# Antibody mutations against a Paenibacillus DUF4287 protein

The target is a DUF4287 domain-containing protein from Paenibacillus, possibly a single domain of it. The site is mostly helical, with hydrophobic side chains bordered by polar and charged ones.

Target sequence: MANTEEPRSYESRDIQVLSSIKPSEWTAIELKYHHKSMSELAPWLNEQGTYMHGQIIQEIERRGGLTL

Starting antibody Fv: VH: QVQLPESGPRLVKPSETLSLTCSVSGESISDRLYVYTWIRQHPGKGLEWIGNIIPSVSENYSPSLKTRLTISIDTSKNQFYLRLNSATAADTAVYYCARMTIWYDEDTGELRTNQVWGQGTTVTVSS VL: DIVMTQSPLSLPVTPGEPASISCRSSQSLLDSKGYNRLDWYLQKPGQSPQLLIYLASNRESGVPDRFSGSGSGTYFTLKISRVEAEDVGVYYCMQIVQLPATFGQGTKVEIK

All structures and binding outcomes here are computed predictions, not assay measurements. Numbering runs sequentially along each chain, without an antibody numbering scheme. Each mutant is built on, and compared with, the best design so far, called the incumbent.

## 1. Heavy-chain p.Leu33Val and p.Ser58Arg

Leu33 in CDR-H1 packs against target Ile15, His34, Ser37 and Met38, while Ser58 in CDR-H2 hydrogen-bonds to target Asn46. The modelled interaction gets much weaker, with no reliable placement. Valine may be too short, or arginine too bulky.

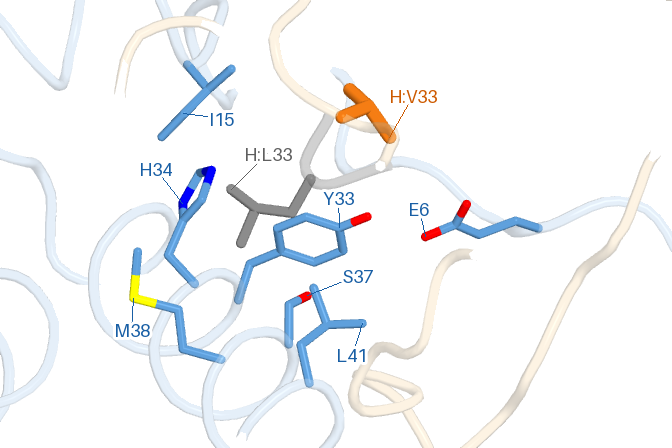
Heavy-chain p.Leu33Val is overlaid on the incumbent's pose near target Ile15 and Met38, with the old side chain gray, the new orange and the target blue. Only one of the repeated predictions is pictured each time, with dashes for its possible hydrogen bonds; the description keeps to bonds found in a majority of the models.

## 2. Heavy-chain p.Arg32Ile and p.Val57Pro

Arg32 forms a salt bridge with target Glu6. Val57 touches target Met38 and Met52, and its backbone bonds to Gln48 and Gly49. This mutant is predicted to bind far more weakly, and its position is uncertain. Proline lacks an amide hydrogen and restricts the loop, which could disrupt that backbone pairing.

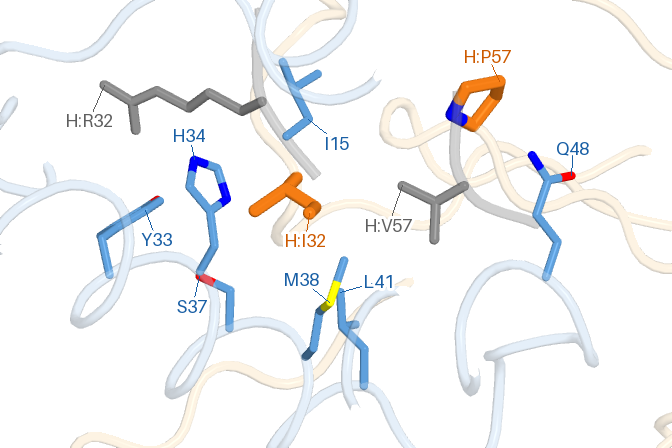
Heavy-chain p.Arg32Ile and p.Val57Pro appear with target Tyr33, Met38 and Gln48.

## 3. Heavy-chain p.Ser58Thr and p.Trp103Asn

Ser58 bonds to target Asn46, and Trp103 in CDR-H3 lies against target Glu5, Glu6 and Pro7. Modelled binding weakens sharply, leaving no dependable pose. Threonine's extra methyl may crowd Asn46, or the missing indole may cost packing.

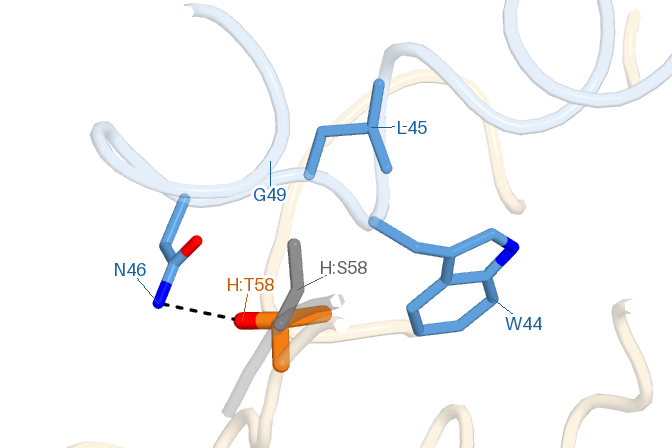
Heavy-chain p.Ser58Thr sits beside target Leu45 and Asn46.

## 4. Heavy-chain p.Arg32Asn and p.Asn52Ser

Arg32 pairs with target Glu6 but lies near the like-charged Arg8, while Asn52 contacts target Trp44. The modelled interaction holds roughly level. Asn32 hydrogen-bonds to target Arg8 and Tyr33, and Ser52 still touches Trp44. New bonds and relieved repulsion may offset the lost salt bridge. The incumbent stays.

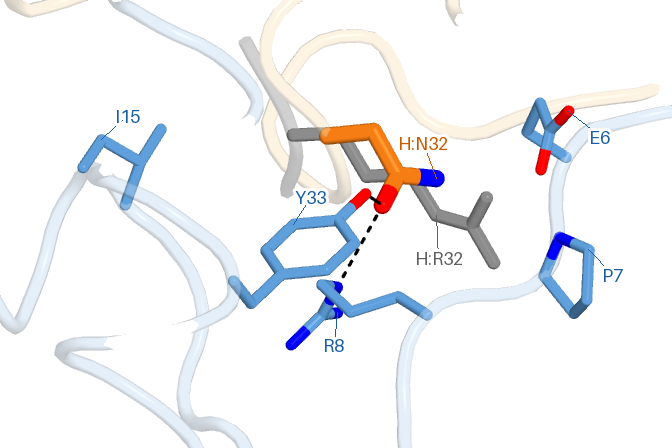
Heavy-chain p.Arg32Asn is shown among target Glu6, Arg8 and Tyr33.

## 5. Heavy-chain p.Ser30Asp and p.Ser56Thr

Ser30 makes a backbone bond with target Ile15 and touches Gln16, while Ser56 only grazes this region. Predicted binding gets weaker, and the complex cannot be placed with confidence. Aspartate near target Asp14 may be repelled, though threonine could also contribute.

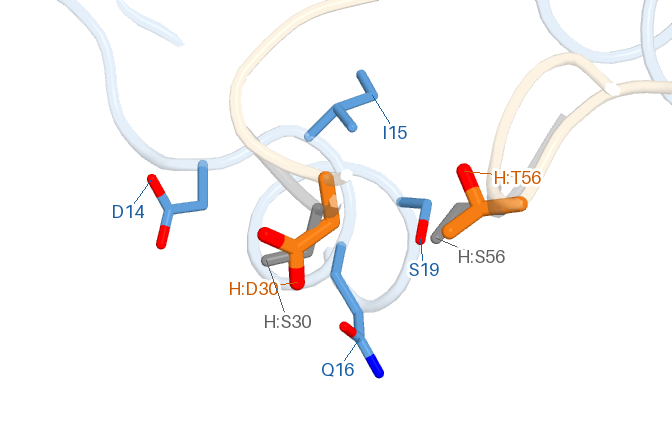
Heavy-chain p.Ser30Asp and p.Ser56Thr appear near target Asp14, Ile15 and Gln16.

## 6. Heavy-chain p.Pro55Tyr and p.Ile102Ser

Pro55 in CDR-H2 just brushes target Ile15, and Ile102 in CDR-H3 rests on target Glu40. The modelled interaction gets much stronger, making this mutant the incumbent. Tyr55 covers target Asp14, Ile15 and Gln16 and hydrogen-bonds to Asp14 and Gln16, whereas Ser102 scarcely reaches Glu40.

The pose shifts too: heavy-chain Asp31 loses its unfavorable closeness to Asp14 and bonds to target Ser9. A ring bearing a hydroxyl plausibly suits this mixed polar and hydrophobic patch, although neither mutation is tested alone.

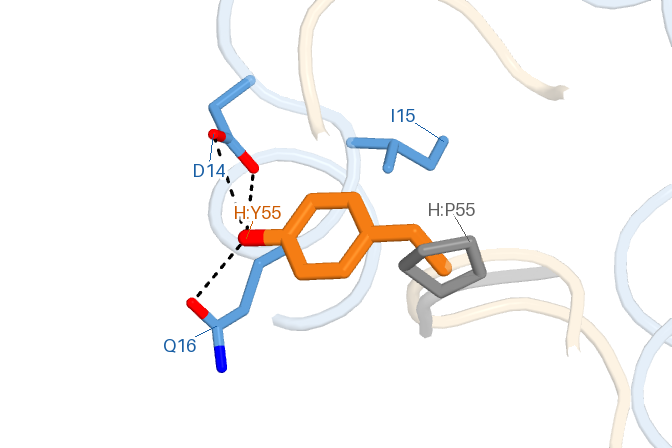
Heavy-chain p.Pro55Tyr faces target Asp14, Ile15 and Gln16.

## 7. Heavy-chain p.Tyr55Leu and p.Glu59Gln

Tyr55 spans target Asp14 to Gln16, and the backbone of Glu59 bonds to target Asn46. The result is a weaker modelled interaction. Gln59 keeps the backbone bond, but Leu55 retains only the Ile15 contact, suggesting that hydrophobic packing cannot replace tyrosine's reach and hydrogen bonds.

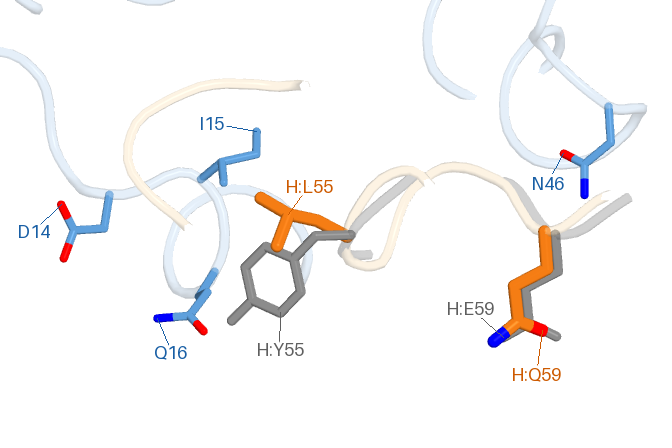
Heavy-chain p.Tyr55Leu and p.Glu59Gln are drawn with target Asp14, Ile15, Gln16 and Asn46.

## 8. Heavy-chain p.Val57Pro and p.Asn60Gln

Val57 touches target Met38 and bonds through its backbone to Gln48 and Gly49. Asn60 bonds to the backbone of target Trp44. Predicted strength falls steeply, and no trustworthy pose emerges. Proline again accompanies a large loss, consistent with disturbed backbone pairing, though the longer glutamine may also fit poorly.

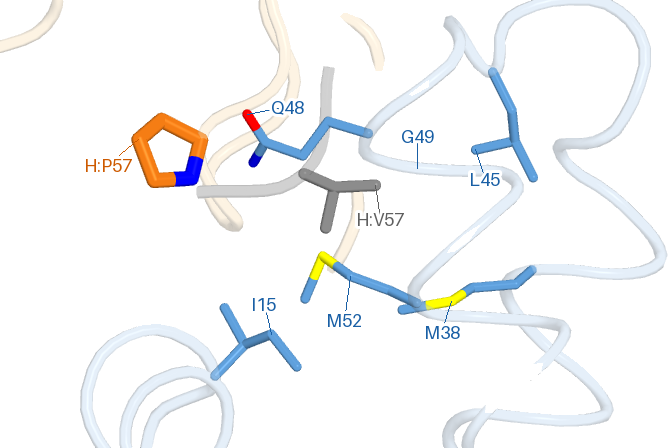
Heavy-chain p.Val57Pro is overlaid on the incumbent's pose near target Met38, Gln48 and Gly49.

## 9. Heavy-chain p.Asn52Tyr and p.Tyr55Gly

Asn52 lies against target Trp44, and Tyr55 against Asp14, Ile15 and Gln16. The modelled interaction becomes far weaker. Gly55 merely skims Gln16. Tyr52 packs against Trp44 and bonds to its backbone, but heavy-chain Asn60 and light-chain Leu99 lose their contacts there. Emptying one patch while crowding another probably explains the loss.

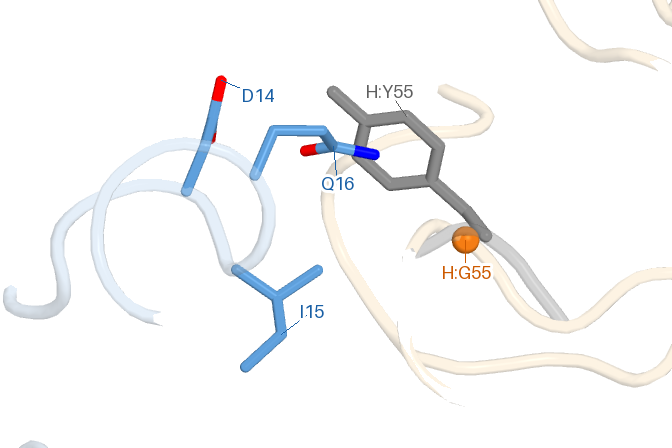
Heavy-chain p.Tyr55Gly is shown beside target Asp14, Ile15 and Gln16.

## 10. Heavy-chain p.Arg32Gly and p.Asn60Ser

Arg32 now only grazes target Tyr33, while Asn60 bonds to the Trp44 backbone. Computed binding is much weaker. Ser60 bonds to the backbones of target Trp44 and Asn46, but Gly32 makes no stable contact, and the heavy-chain bonds from Asp31 to Ser9 and Tyr55 to Asp14 disappear. Glycine may loosen CDR-H1.

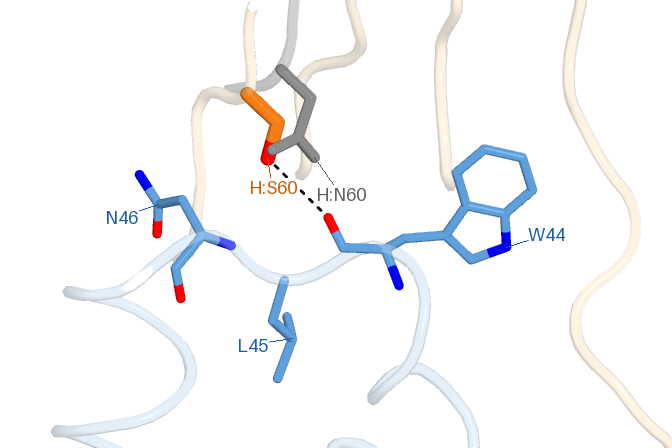
Heavy-chain p.Asn60Ser appears with target Trp44, Leu45 and Asn46.

## 11. Heavy-chain p.Arg32Lys and light-chain p.Arg37Tyr

Arg32 lightly touches target Tyr33, and Arg37 in CDR-L1 rests on target Pro43. The modelled interaction weakens greatly. Both replacements contact the same partners, yet the pose moves and heavy-chain Ile54 leaves target Leu41 and Trp44. That lost packing may matter, but the local contacts do not explain the shift.

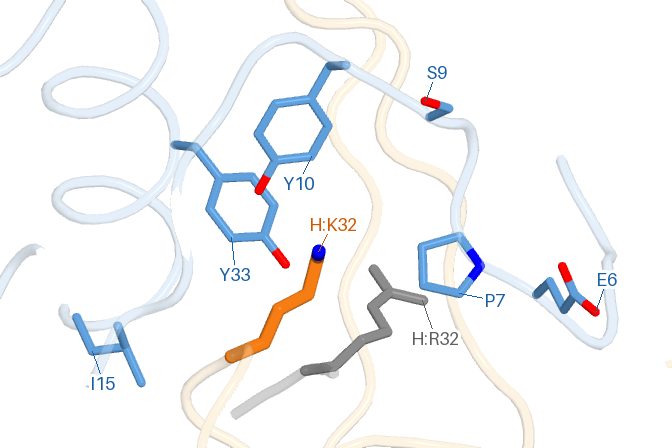
Heavy-chain p.Arg32Lys is shown near target Glu6, Ser9 and Tyr33.

## 12. Heavy-chain p.Leu33Glu and light-chain p.Arg37Val

Leu33 contacts target Ile15 and Leu41, and Arg37 contacts target Pro43. A far weaker interaction is predicted, without a reliable pose. Burying a carboxylate among hydrophobic residues is likely costly, and valine may fall short of Pro43.

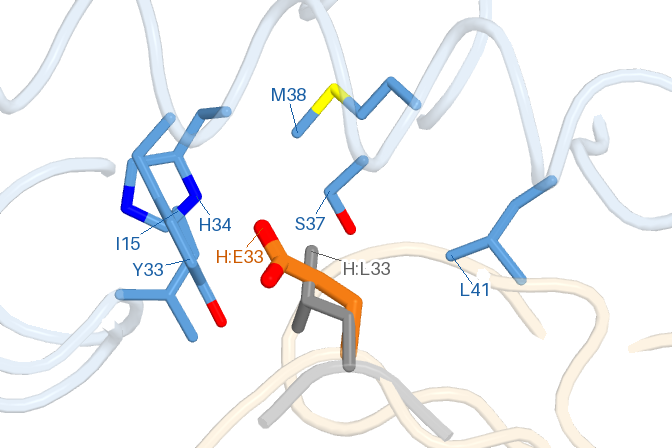
Heavy-chain p.Leu33Glu lies among target Ile15, Met38 and Leu41.

## 13. Heavy-chain p.Asp31Glu and p.Tyr104His

Asp31 hydrogen-bonds to target Ser9, and Tyr104 in CDR-H3 hardly meets target Glu40. The modelled interaction gets stronger, and both mutations enter the incumbent. Glu31 bonds to Ser9 through its backbone, His104 does likewise to Glu40, and target Leu41 trades heavy-chain Leu33 for Val35. The smaller ring may let CDR-H3 settle closer, though either mutation could be responsible.

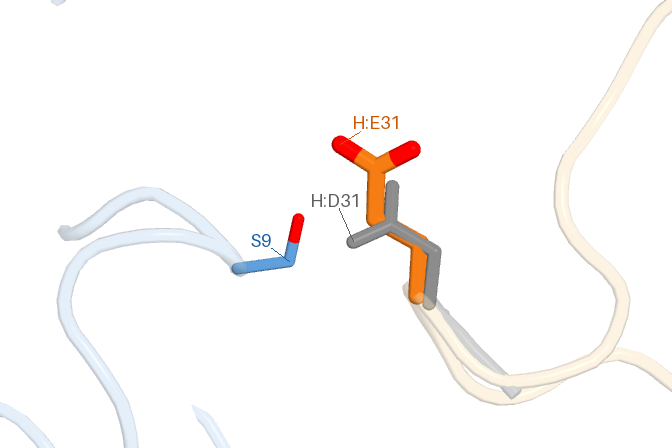
Heavy-chain p.Asp31Glu is drawn with target Ser9.

## 14. Heavy-chain p.Leu33Ile and p.Asn60His

Leu33 now packs against target Met38, and Asn60 bonds to the Trp44 backbone. Modelled binding becomes much weaker, with the placement unresolved. Isoleucine, like valine, branches near the backbone and may fit badly; histidine may also be too large beside Trp44.

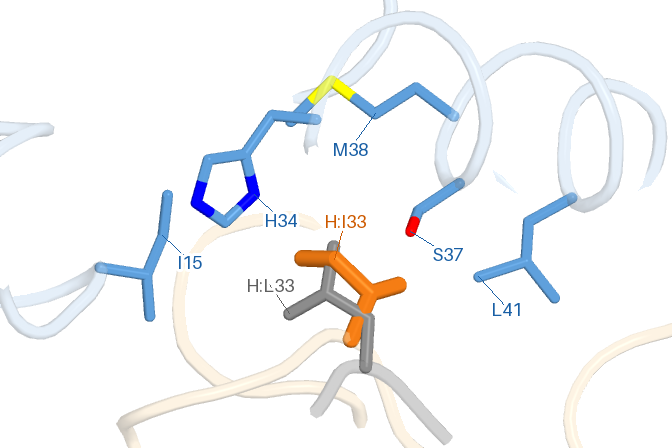
Heavy-chain p.Leu33Ile is shown with target Ile15, Met38 and Leu41.

## 15. Heavy-chain p.Tyr34His and p.Met100Phe

Tyr34 in CDR-H1 brushes target Leu41, while Met100 in CDR-H3 lies against target Trp44. Predicted binding strengthens, so this mutant takes over as incumbent. His34 remains marginal and Phe100 keeps the Trp44 contact, while the backbone bond from heavy-chain Glu31 to Ser9 is lost. Aromatic packing against the indole may help, but the contacts alone do not explain the gain.

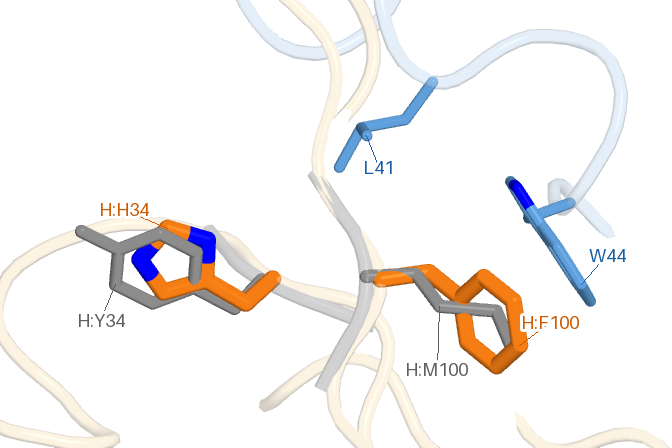
Heavy-chain p.Met100Phe and p.Tyr34His appear beside target Leu41 and Trp44.

## 16. Heavy-chain p.Ser56Gly and p.Glu110Arg

Ser56 rests against target Ile15 and Gln16, while Glu110 in CDR-H3 has no lasting target contact. The modelled interaction is essentially unchanged, and the incumbent stays. Gly56 touches only lightly, Arg110 remains unengaged, and heavy-chain His104 gains a bond to target Glu40. Small gains and losses may cancel.

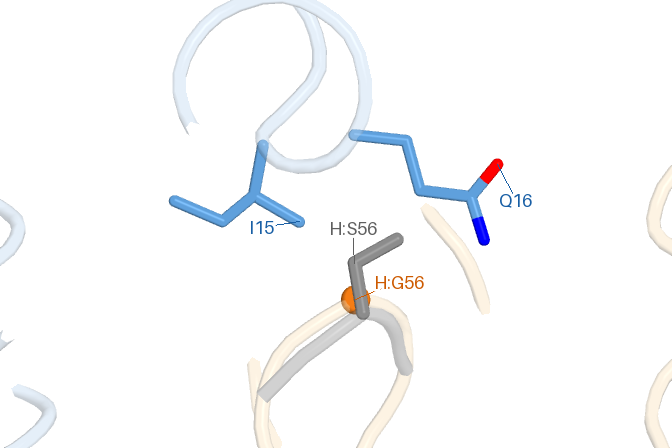
Heavy-chain p.Ser56Gly sits near target Ile15 and Gln16.

## What the predictions favor

The best design is mutant 15, which carries heavy-chain p.Asp31Glu, p.Tyr34His, p.Pro55Tyr, p.Met100Phe, p.Ile102Ser and p.Tyr104His. Its interface is confidently modelled, and its predicted binding is far stronger than the starting design's.

Final sequence: VH: QVQLPESGPRLVKPSETLSLTCSVSGESISERLHVYTWIRQHPGKGLEWIGNIIYSVSENYSPSLKTRLTISIDTSKNQFYLRLNSATAADTAVYYCARFTSWHDEDTGELRTNQVWGQGTTVTVSS VL: DIVMTQSPLSLPVTPGEPASISCRSSQSLLDSKGYNRLDWYLQKPGQSPQLLIYLASNRESGVPDRFSGSGSGTYFTLKISRVEAEDVGVYYCMQIVQLPATFGQGTKVEIK

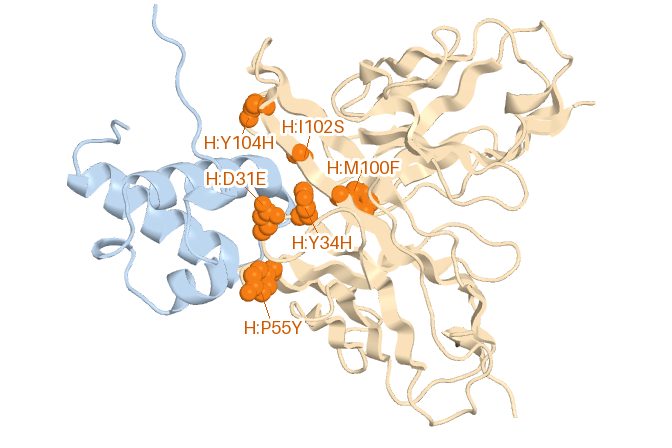
The final complex shows the target in pale blue, the binder in pale orange and the mutated side chains as orange spheres.

The predictions favor enclosing target Trp44 in mostly hydrophobic side chains: heavy-chain Val35, Ile54 and Phe100, with the compact Asn52, and light-chain Ile96, Leu99 and Ala101. Target Asp14 to Gln16 suits an aromatic that also hydrogen-bonds, as heavy-chain Tyr55 does.

Heavy-chain residues 57 to 60 bond to target Gly49, Asn46 and Trp44, largely through backbone atoms, and appear best left with Val57, a small Ser58 and Asn60. Heavy-chain Leu33 supplies hydrophobic packing against Met38. At the edges, heavy-chain Glu31 bonds to Ser9, the small Ser102 and His104 meet Glu40, and light-chain Arg37 rests on Pro43.

Because every mutation comes paired, the cautions are inferences. The predictions disfavor replacing light-chain Arg37 and, in the heavy chain, proline at 57, leucine or glycine at 55, larger residues at 58 or 60, and charged or beta-branched residues at 33.